# Substitutions in an antibody Fv against a Salmonella transcriptional regulator

The target is a helix-turn-helix transcriptional regulator from Salmonella enterica: MHMNDDISCLFHSVSLELTSEKVALLIMSDYSKSWTIEELANNLLMSPSLFKKKMYNEVGSITTFINKLKLTEALRRLRTTNESVSKIATFLGYNSVSYFSKVFKKHLDLHPTDLRLKR

The starting Fv, with heavy chain (HC) and light chain (LC) each numbered sequentially: VH: QVQLVQSGAEVKKPGSSVKVSCKASGGTSSLYIVSWVRQAPGQGLEYLGNIVPISGNANYNEKFKGRVTITADKSTSTAYMELSSLRSEDTAVYYCARRVIFPLSEGSDILVWGQGTMVTVSS VL: DVVMTQSPLSLPVTLGQPASISCRSSQSLLDDDFPPTLNWFQQRPGQSPRRLIYKASNRASGVPDRFSGSGSGTDFTLKISRVEAEDVGVYYCMQDEFWPLTFGQGTKLEIK

Folding the sequences together gives this model.
């Protein structure tokens, strides 16, 4: 009984990894890096055309997907550290605090300071 | 599936205070905003303010000039709105609304409203 | 505060016919990078409001496709392609670009 279930889990875990999961690992390995489509595709050993097709099928917008990953890390840091909003924005590779705050507001309908306790 | 249940109707005298509760059940997200909106009889909607319960930070509509206090108790998933120095024009149905936001899920920006709490301020 | 002005305020409609509600903001909600944070709500008689449209044109979950939103800048429109009996109620626009959040006065849709 358990032997068949173990074998099924093993084959599932090895064989069908999503392209978006691989991209997430690359993004999370260095949040501050600005990745191009070509760089991501090359890292995954795919043509840019195939990469785009797979990503759009899996997540729709590559840019939105990457922003959501970065915002998830922003949420974690805002909740668990005393890092400034500016430091968090820079860590995540945003060129300005203003733009980071706008991205944050548009996706989460919150300002970063809304998650921060006042001193 | 989140449901918001608000406290029952209240009748108050001018100059007193009212505290309305809004309890969420069925949800598991730790990131959400609770907003408070009111509607006077036969009138439109007016935004009072909101709270982000994970931080405890609240934002207020300045029109109420410090008469509104919004708080939350994370352990009971309950938000509160207190309105002080009540006037007859504060007679309204008071609604809470909860927006659950999860950055990794498209279309999961879900907005749910409570049933409303009638507050009557009578002289 | 940003003033949201709806027209018409009263909208009698024959069943099966289209309806259109206009919302104008006193300040532009235009953003070069993002859609406007303009919402539409429906409030049926005796009920709490429910969101129909967010970010000007996105239908909320469970909202029939006969509802659509459009517009940018200062001018926004909610359309119902074929009015049904269940559509009776008051419709509000709301902007979420500037603090505090503000609603339009409401448009009462009735079946004539």
């Amino acid at each position: 009984m358990h032997m068949n279930d173990d074998i099924s889990c093993l084959f599932h875990s090895v064989s069908l990894e999503l392209t978006s999961e691989k991209v997430a690992l690359l993004i999370m390995s260095d949040y501050s890096k600005s990745w191009t489509i070509e760089e991501l595709a090359n890292n995954l050993l795919m043509s840019p055309s195939l990469f785009k097709k797979k990503m759009y099928n899996e997540v729709g917008s590559i840019t939105t997907f990457i922003n959501k990953l970065k915002l998830t890390e922003a949420l974690r840091r805002l909740r668990t550290t005393n890092e400034s909003v500016s430091k968090i924005a820079t860590f995540l590779g945003y060129n300005s605090v203003s733009y980071f705050s706008k991205v944050f507001k548009k996706h989460l309908d919150l300002h970063p300071t809304d998650l921060r306790l006042k001193r | 599936q989140v449901q918001l249940v608000q406290s029952g109707a209240e009748v108050k005298k001018p100059g007193s205070s009212v505290k309305v509760s809004c309890k969420a059940s069925g949800g598991t997200s730790s990131l959400y905003i609770v907003s408070w909106v009111r509607q006077a009889p036969g009138q439109g909607l007016e935004y009072l303010g909101n709270i982000v319960p994970i931080s405890g930070n609240a934002n207020y509509n300045e029109k109420f000039k410090g008469r509104v206090t919004i708080t939350a108790d994370k352990s009971t998933s309950t938000a509160y709105m207190e309105l002080s120095s009540l006037r007859s024009e504060d007679t309204a149905v008071y609604y809470c609304a909860r927006r659950v936001i999860f950055p990794l899920s498209e279309g999961s920006d879900i907005l749910v409203w409570g049933q409303g709490t009638m507050v009557t301020v009578s002289s | 505060d940003v003033v949201m002005t709806q027209s018409p305020l009263s909208l009698p409609v024959t069943l099966g016919q289209p309806a259109s509600i206009s919302c104008r903001s006193s300040q532009s909600l235009l953003d070069d990078d993002f859609p406007p944070t303009l919402n539409w709500f429906q409030q049926r008689p005796g009920q709490s409001p429910r969101r129909l449209i967010y970010k000007a044109s996105n239908r909320a979950s469970g909202v029939p496709d006969r509802f659509s939103g459009s517009g940018s800048g200062t001018d926004f429109t909610l359309k119902i392609s074929r009015v049904e009996a269940e559509d009776v109620g008051v419709y509000y626009c709301m902007q979420d670009e500037f603090w505090p959040l503000t609603f339009g006065q409401g448009t009462k849709l009735e079946i004539k």

All structures, and the effect of every substitution, are inferred from computer predictions rather than measured.

Trial 1. The modelled interface after LC D31V is plausibly less stable. Valine replaces a negatively charged side chain in CDR-L1 with a small hydrophobic one. Neither version is placed reliably on the target, so contacts cannot explain the decline. The starting sequence remains the working design.

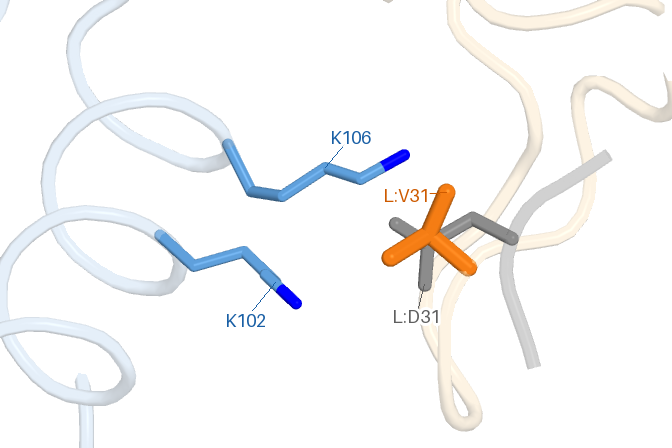
LC D31V beside target K102 and K106, with the old side chain in gray, the new one in orange and target residues in blue. Dashes in these pictures mark polar contacts in a single prediction; the description keeps to bonds found in a majority of the models.

Trial 2. For LC P35W, the computed result is weaker binding. Proline restricts the CDR-L1 backbone, while tryptophan frees it and adds a bulky ring. The loop may change shape, but there is no dependable binding geometry to inspect. Proline stays.

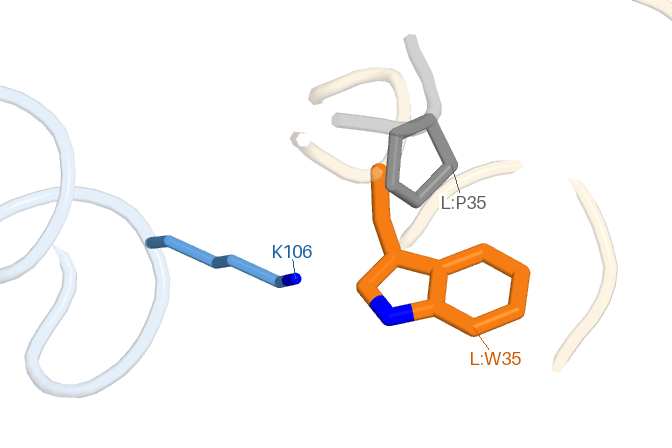
LC P35W, shown with target K106.

Trial 3. HC I101L lowers this binder's predicted affinity. The two side chains are equal in size and differ in where they branch, so this CDR-H3 position may be sensitive to shape. Both complexes are too uncertain to confirm that, and isoleucine is kept.

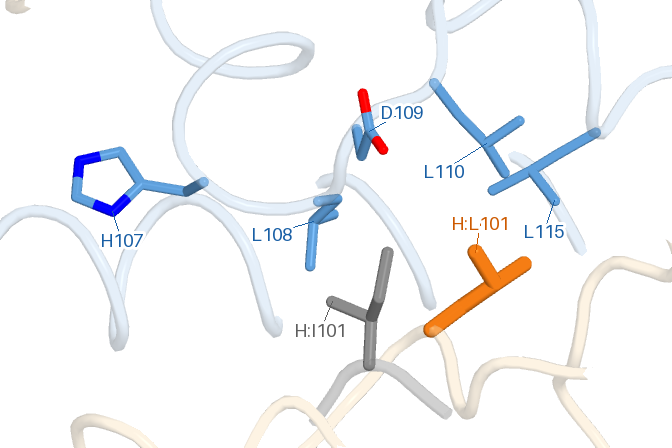
HC I101L with target H107, L108, D109, L110 and L115.

Trial 4. The LC P35K variant's engagement with the target is expected to fade. Again, no contacts can be trusted. Since flexible, charged lysine and aromatic tryptophan both fall short, the loss of proline's rigidity is a plausible shared cause. The working design is unchanged.

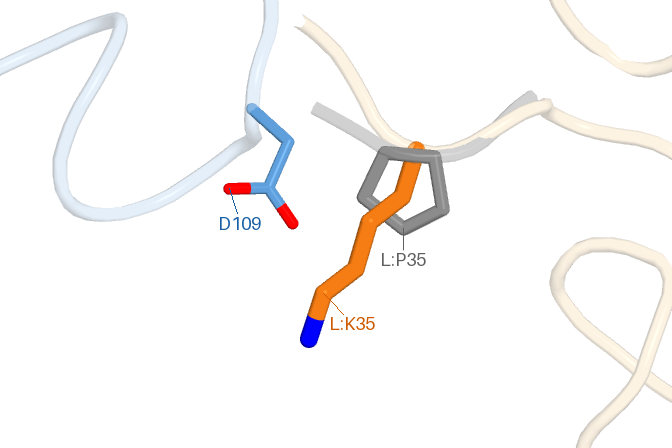
LC P35K near target D109, with the old binder laid onto the new pose.

Trial 5. With HC E106D, the working design is roughly matched as a predicted binder. Aspartate keeps the negative charge in CDR-H3 on a shorter side chain, and the Fv's placement remains unresolved. With no clear gain, glutamate stays.

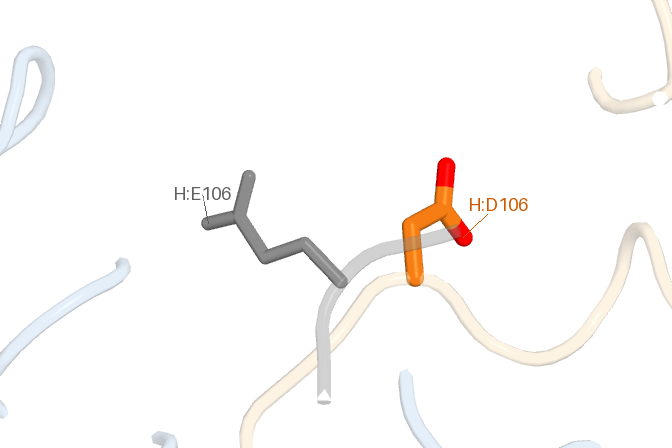
HC E106D, with the old binder laid onto the new pose and no target residue close enough to draw.

Trial 6. Against the working design, LC D31T loses on predicted affinity. Threonine resembles valine in shape but carries a hydroxyl, so polarity alone does not seem to replace aspartate's charge. This inference rests on chemistry, as neither complex is well defined. The substitution is dropped.

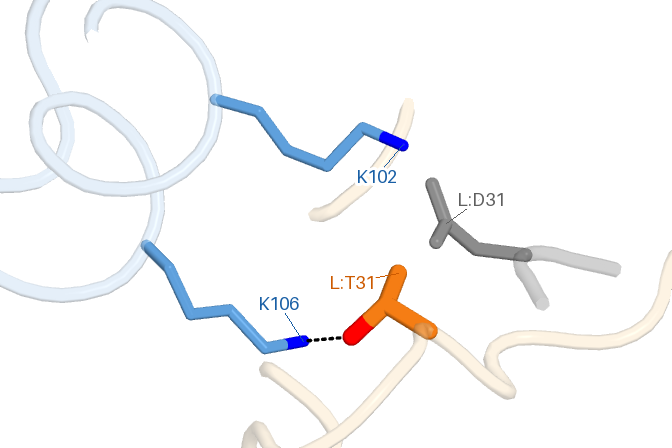
LC D31T beside target K102 and K106.

Trial 7. After LC D96S, the modelled interface is plausibly more stable. The Fv, previously without a settled position, now docks convincingly. In CDR-L3, LC S96 makes a backbone hydrogen bond with target K105 and a hydrogen bond to target D109. An aspartate here would probably repel D109, whereas a small neutral hydroxyl can pair with it. LC D96S enters the working design.

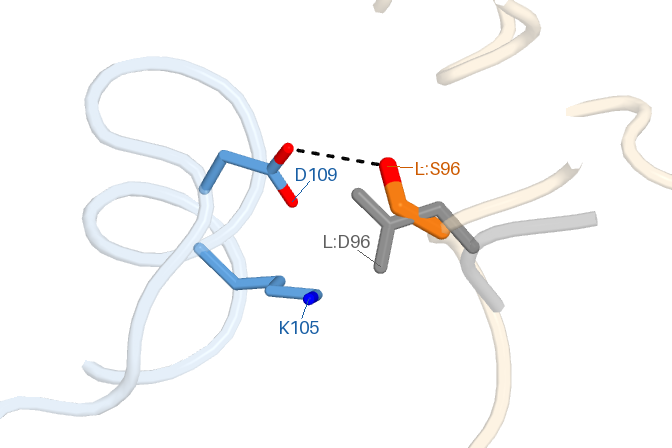
LC D96S with target K105 and D109.

Trial 8. The computation for LC D31R gives weaker binding. In the working design, LC D31 forms a salt bridge with target K102 and rests against target K106. With arginine, the complex is no longer reliably placed. A positive charge is ill suited to these lysines, and loss of the negative charge would also explain the valine and threonine results. Aspartate stays.

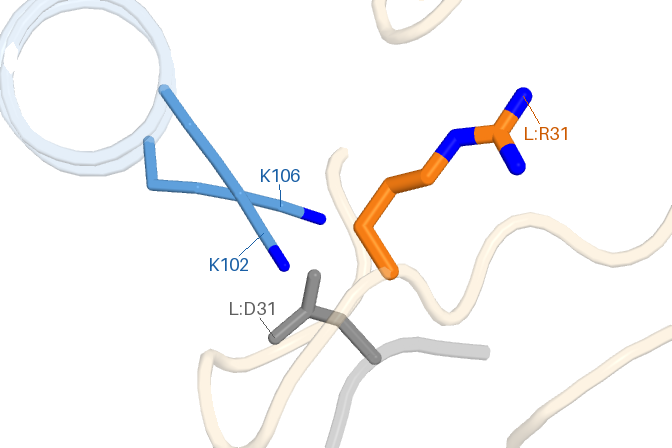
LC D31R near target K102 and K106, with the variant laid onto the earlier design's pose.

Trial 9. HC R99M sharply lowers predicted affinity. From CDR-H3, the arginine hydrogen bonds to the backbone of target L108 and D109, where a helix gives way to a loop. Methionine's side chain cannot donate such bonds, and the variant has no trustworthy docking position. The arginine appears to be an anchor and is retained.

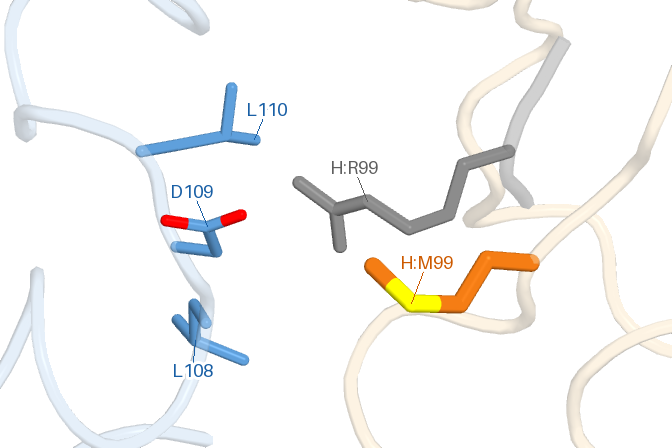
HC R99M with target L108, D109 and L110.

Trial 10. With HC L104F, engagement with the target is expected to intensify greatly. Leucine at this CDR-H3 position contacts only target K68, while phenylalanine also reaches I7, L10, F65 and L69. The larger ring probably fills a hydrophobic patch between helices that leucine covers poorly. Elsewhere, HC I101 settles against target L75, and target D5 gains a hydrogen bond with HC S29 and a backbone hydrogen bond with HC L31. The substitution is carried forward alongside LC D96S.

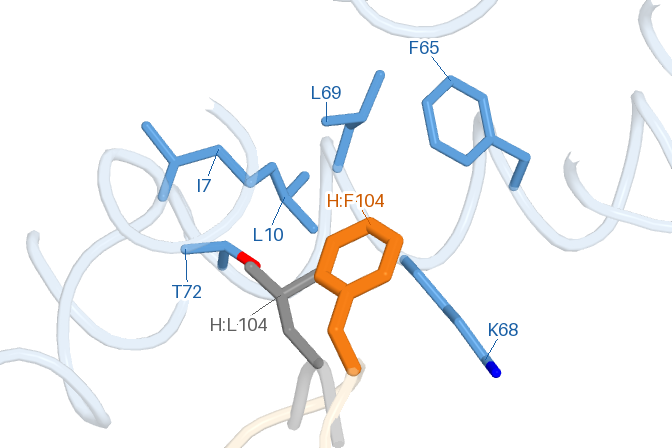
HC L104F among target I7, L10, F65, K68, L69 and T72.

Trial 11. If HC V100H goes ahead, the working design is predicted to be by far the better binder. Neither residue at this CDR-H3 position touches the target consistently, but the surroundings shift. HC I33 and V52 meet target L110, and HC R99 gains a salt bridge with target D109. Meanwhile, HC S29 and S30 lose hydrogen bonds to target D5, and HC S30 loses its bond to target R79. These mixed changes do not clearly explain so large a drop; the bulkier, more polar histidine may disturb the loop's own packing. Valine stays.

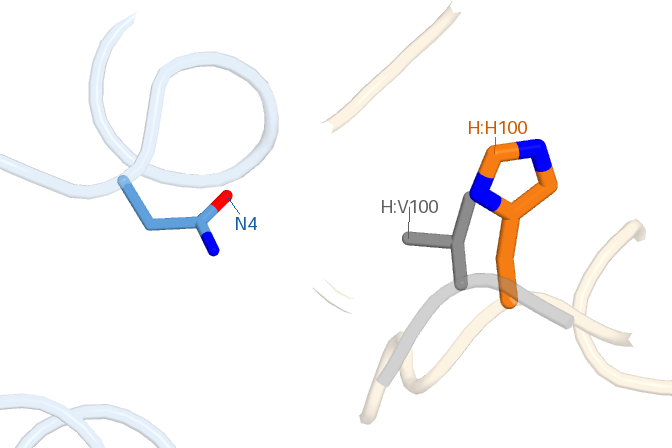
HC V100H, shown with target N4.

Trial 12. Against the working design, LC T37E roughly ties on predicted affinity. The CDR-L1 threonine only grazes target K106, while glutamate brings a negative charge near target D109. Backbone hydrogen bonds linking HC S30 and L31 to target D5 disappear, as does a contact between HC V52 and target D114. These changes look unfavorable and do not explain the tie. Threonine is kept.

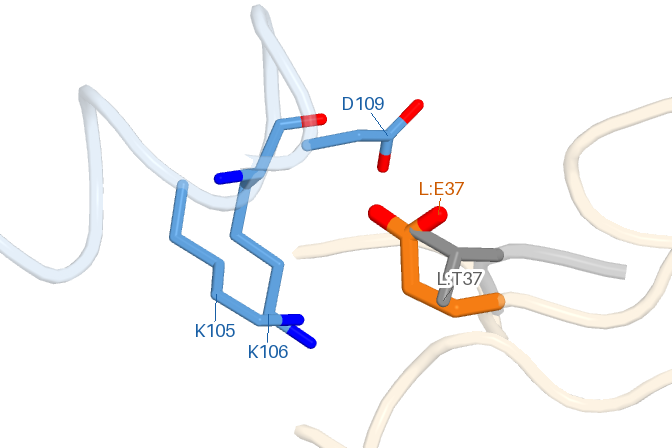
LC T37E with target K105, K106 and D109.

Trial 13. The predicted interface after LC L101K is plausibly more stable. Leucine in CDR-L3 makes no lasting target contact, but lysine forms a salt bridge with target D109, and HC R99 gains one with the same aspartate. This charge pairing apparently outweighs the hydrogen bonds lost between LC S96 and target D109 and from HC S29 and L31 to target D5. LC L101K joins the working design.

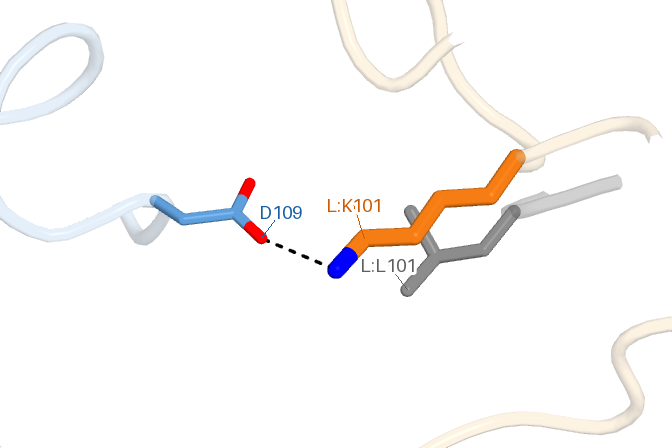
LC L101K beside target D109.

Trial 14. For HC E106W, binding is computed to be weaker. Glutamate forms a salt bridge with target K68, whereas tryptophan finds no consistent partner. Given the earlier tie with aspartate, although that came in a poorly defined complex, negative charge seems more useful here than bulk. Glutamate remains.

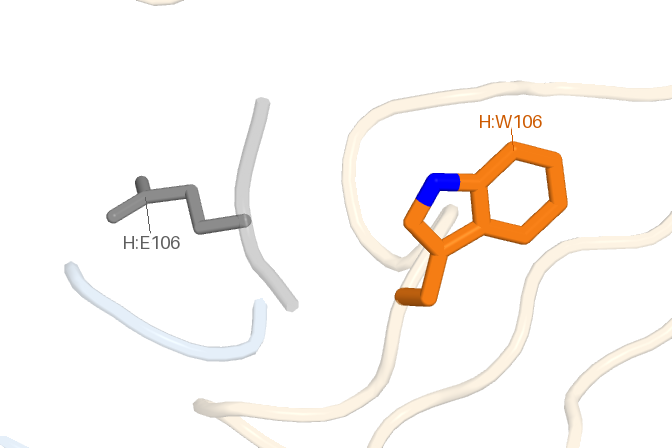
HC E106W, with the old binder laid onto the new pose and no target residue near enough to show.

Trial 15. HC S55T leaves predicted affinity about unchanged. Both residues hydrogen bond from CDR-H2 to the backbone of target D114 and lie against target L115. Threonine also touches target R116, to no evident benefit. The shared hydroxyl probably does the useful work, and serine is kept.

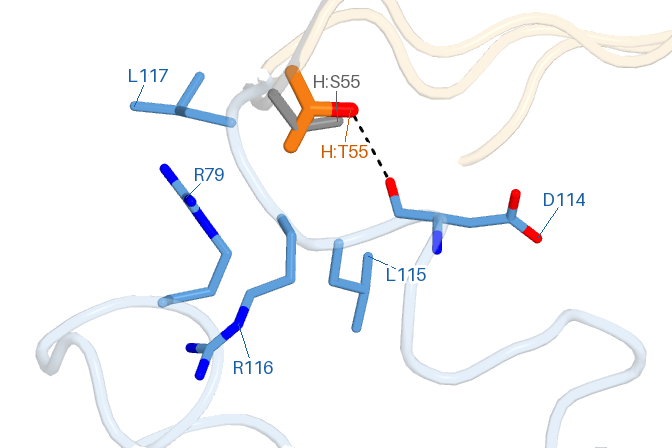
HC S55T with target R79, D114, L115, R116 and L117.

Trial 16. The HC L31M variant's engagement with the target is expected to hold roughly steady. The CDR-H1 leucine leans on target L75 and R79. Methionine keeps the R79 contact and trades L75 for target L115, plausibly an even exchange of hydrophobic surface. Leucine stays.

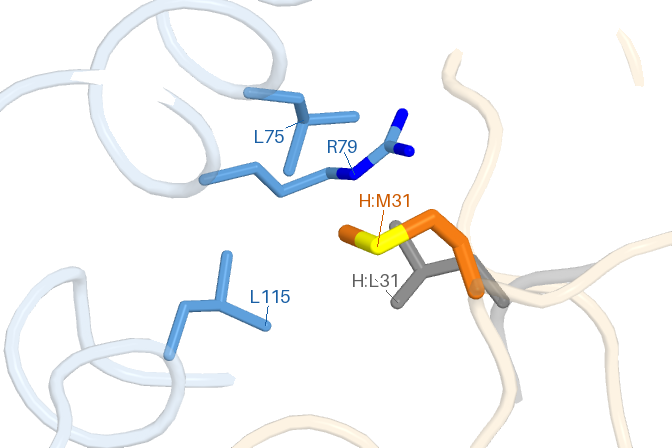
HC L31M with target L75, R79 and L115.

The best design overall is LC D96S + HC L104F + LC L101K. It has a confidently modelled interface and is predicted to bind far better than the starting Fv.

Its sequence is: VH: QVQLVQSGAEVKKPGSSVKVSCKASGGTSSLYIVSWVRQAPGQGLEYLGNIVPISGNANYNEKFKGRVTITADKSTSTAYMELSSLRSEDTAVYYCARRVIFPFSEGSDILVWGQGTMVTVSS VL: DVVMTQSPLSLPVTLGQPASISCRSSQSLLDDDFPPTLNWFQQRPGQSPRRLIYKASNRASGVPDRFSGSGSGTDFTLKISRVEAEDVGVYYCMQSEFWPKTFGQGTKLEIK

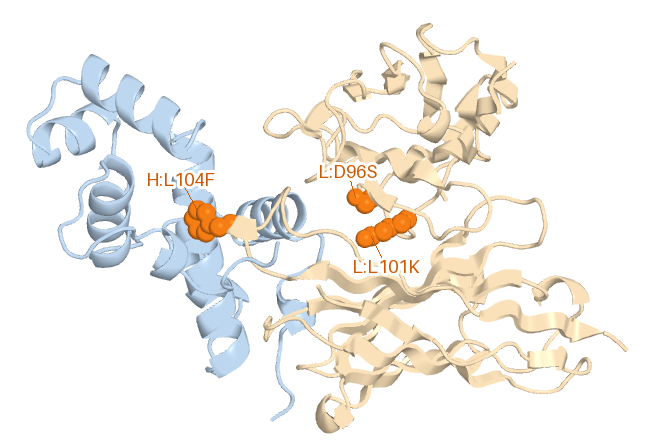
The whole final complex, with the target in pale blue, the binder in pale orange and the side chains that differ from the start as orange spheres.

Against this target, the predictions favor a hydrophobic CDR-H3 laid across the helices. An aromatic ring at HC 104 covers target I7, L10, F65, K68 and L69. Beside it, HC I101 and P103 meet target L75 and L108, and HC F102 meets target N4 and C9. In CDR-H1, either leucine or methionine serves at HC 31.

Around this patch, the predictions favor matched charges and hydrogen bonds. Target D109 is best met by positive side chains, HC R99 and LC K101, with a small neutral serine at LC 96. The target's lysines call for acidic partners: LC D31 for K102 and K106, LC E97 for K106, and HC E106 for K68. LC F34 lies along target K102, V103 and K106, and LC K55 bonds to the K106 backbone. Small polar residues in CDR-H2, namely serine or threonine at HC 55 and the asparagines HC N57 and N59, hold the target loop around D114.

The predictions disfavor an aspartate at LC 96 and the removal of charge from HC R99, HC E106 or LC D31. They also favor keeping HC V100, HC I101 and LC P35, where the replacements tried all lower predicted affinity, possibly by altering loop shape or fit.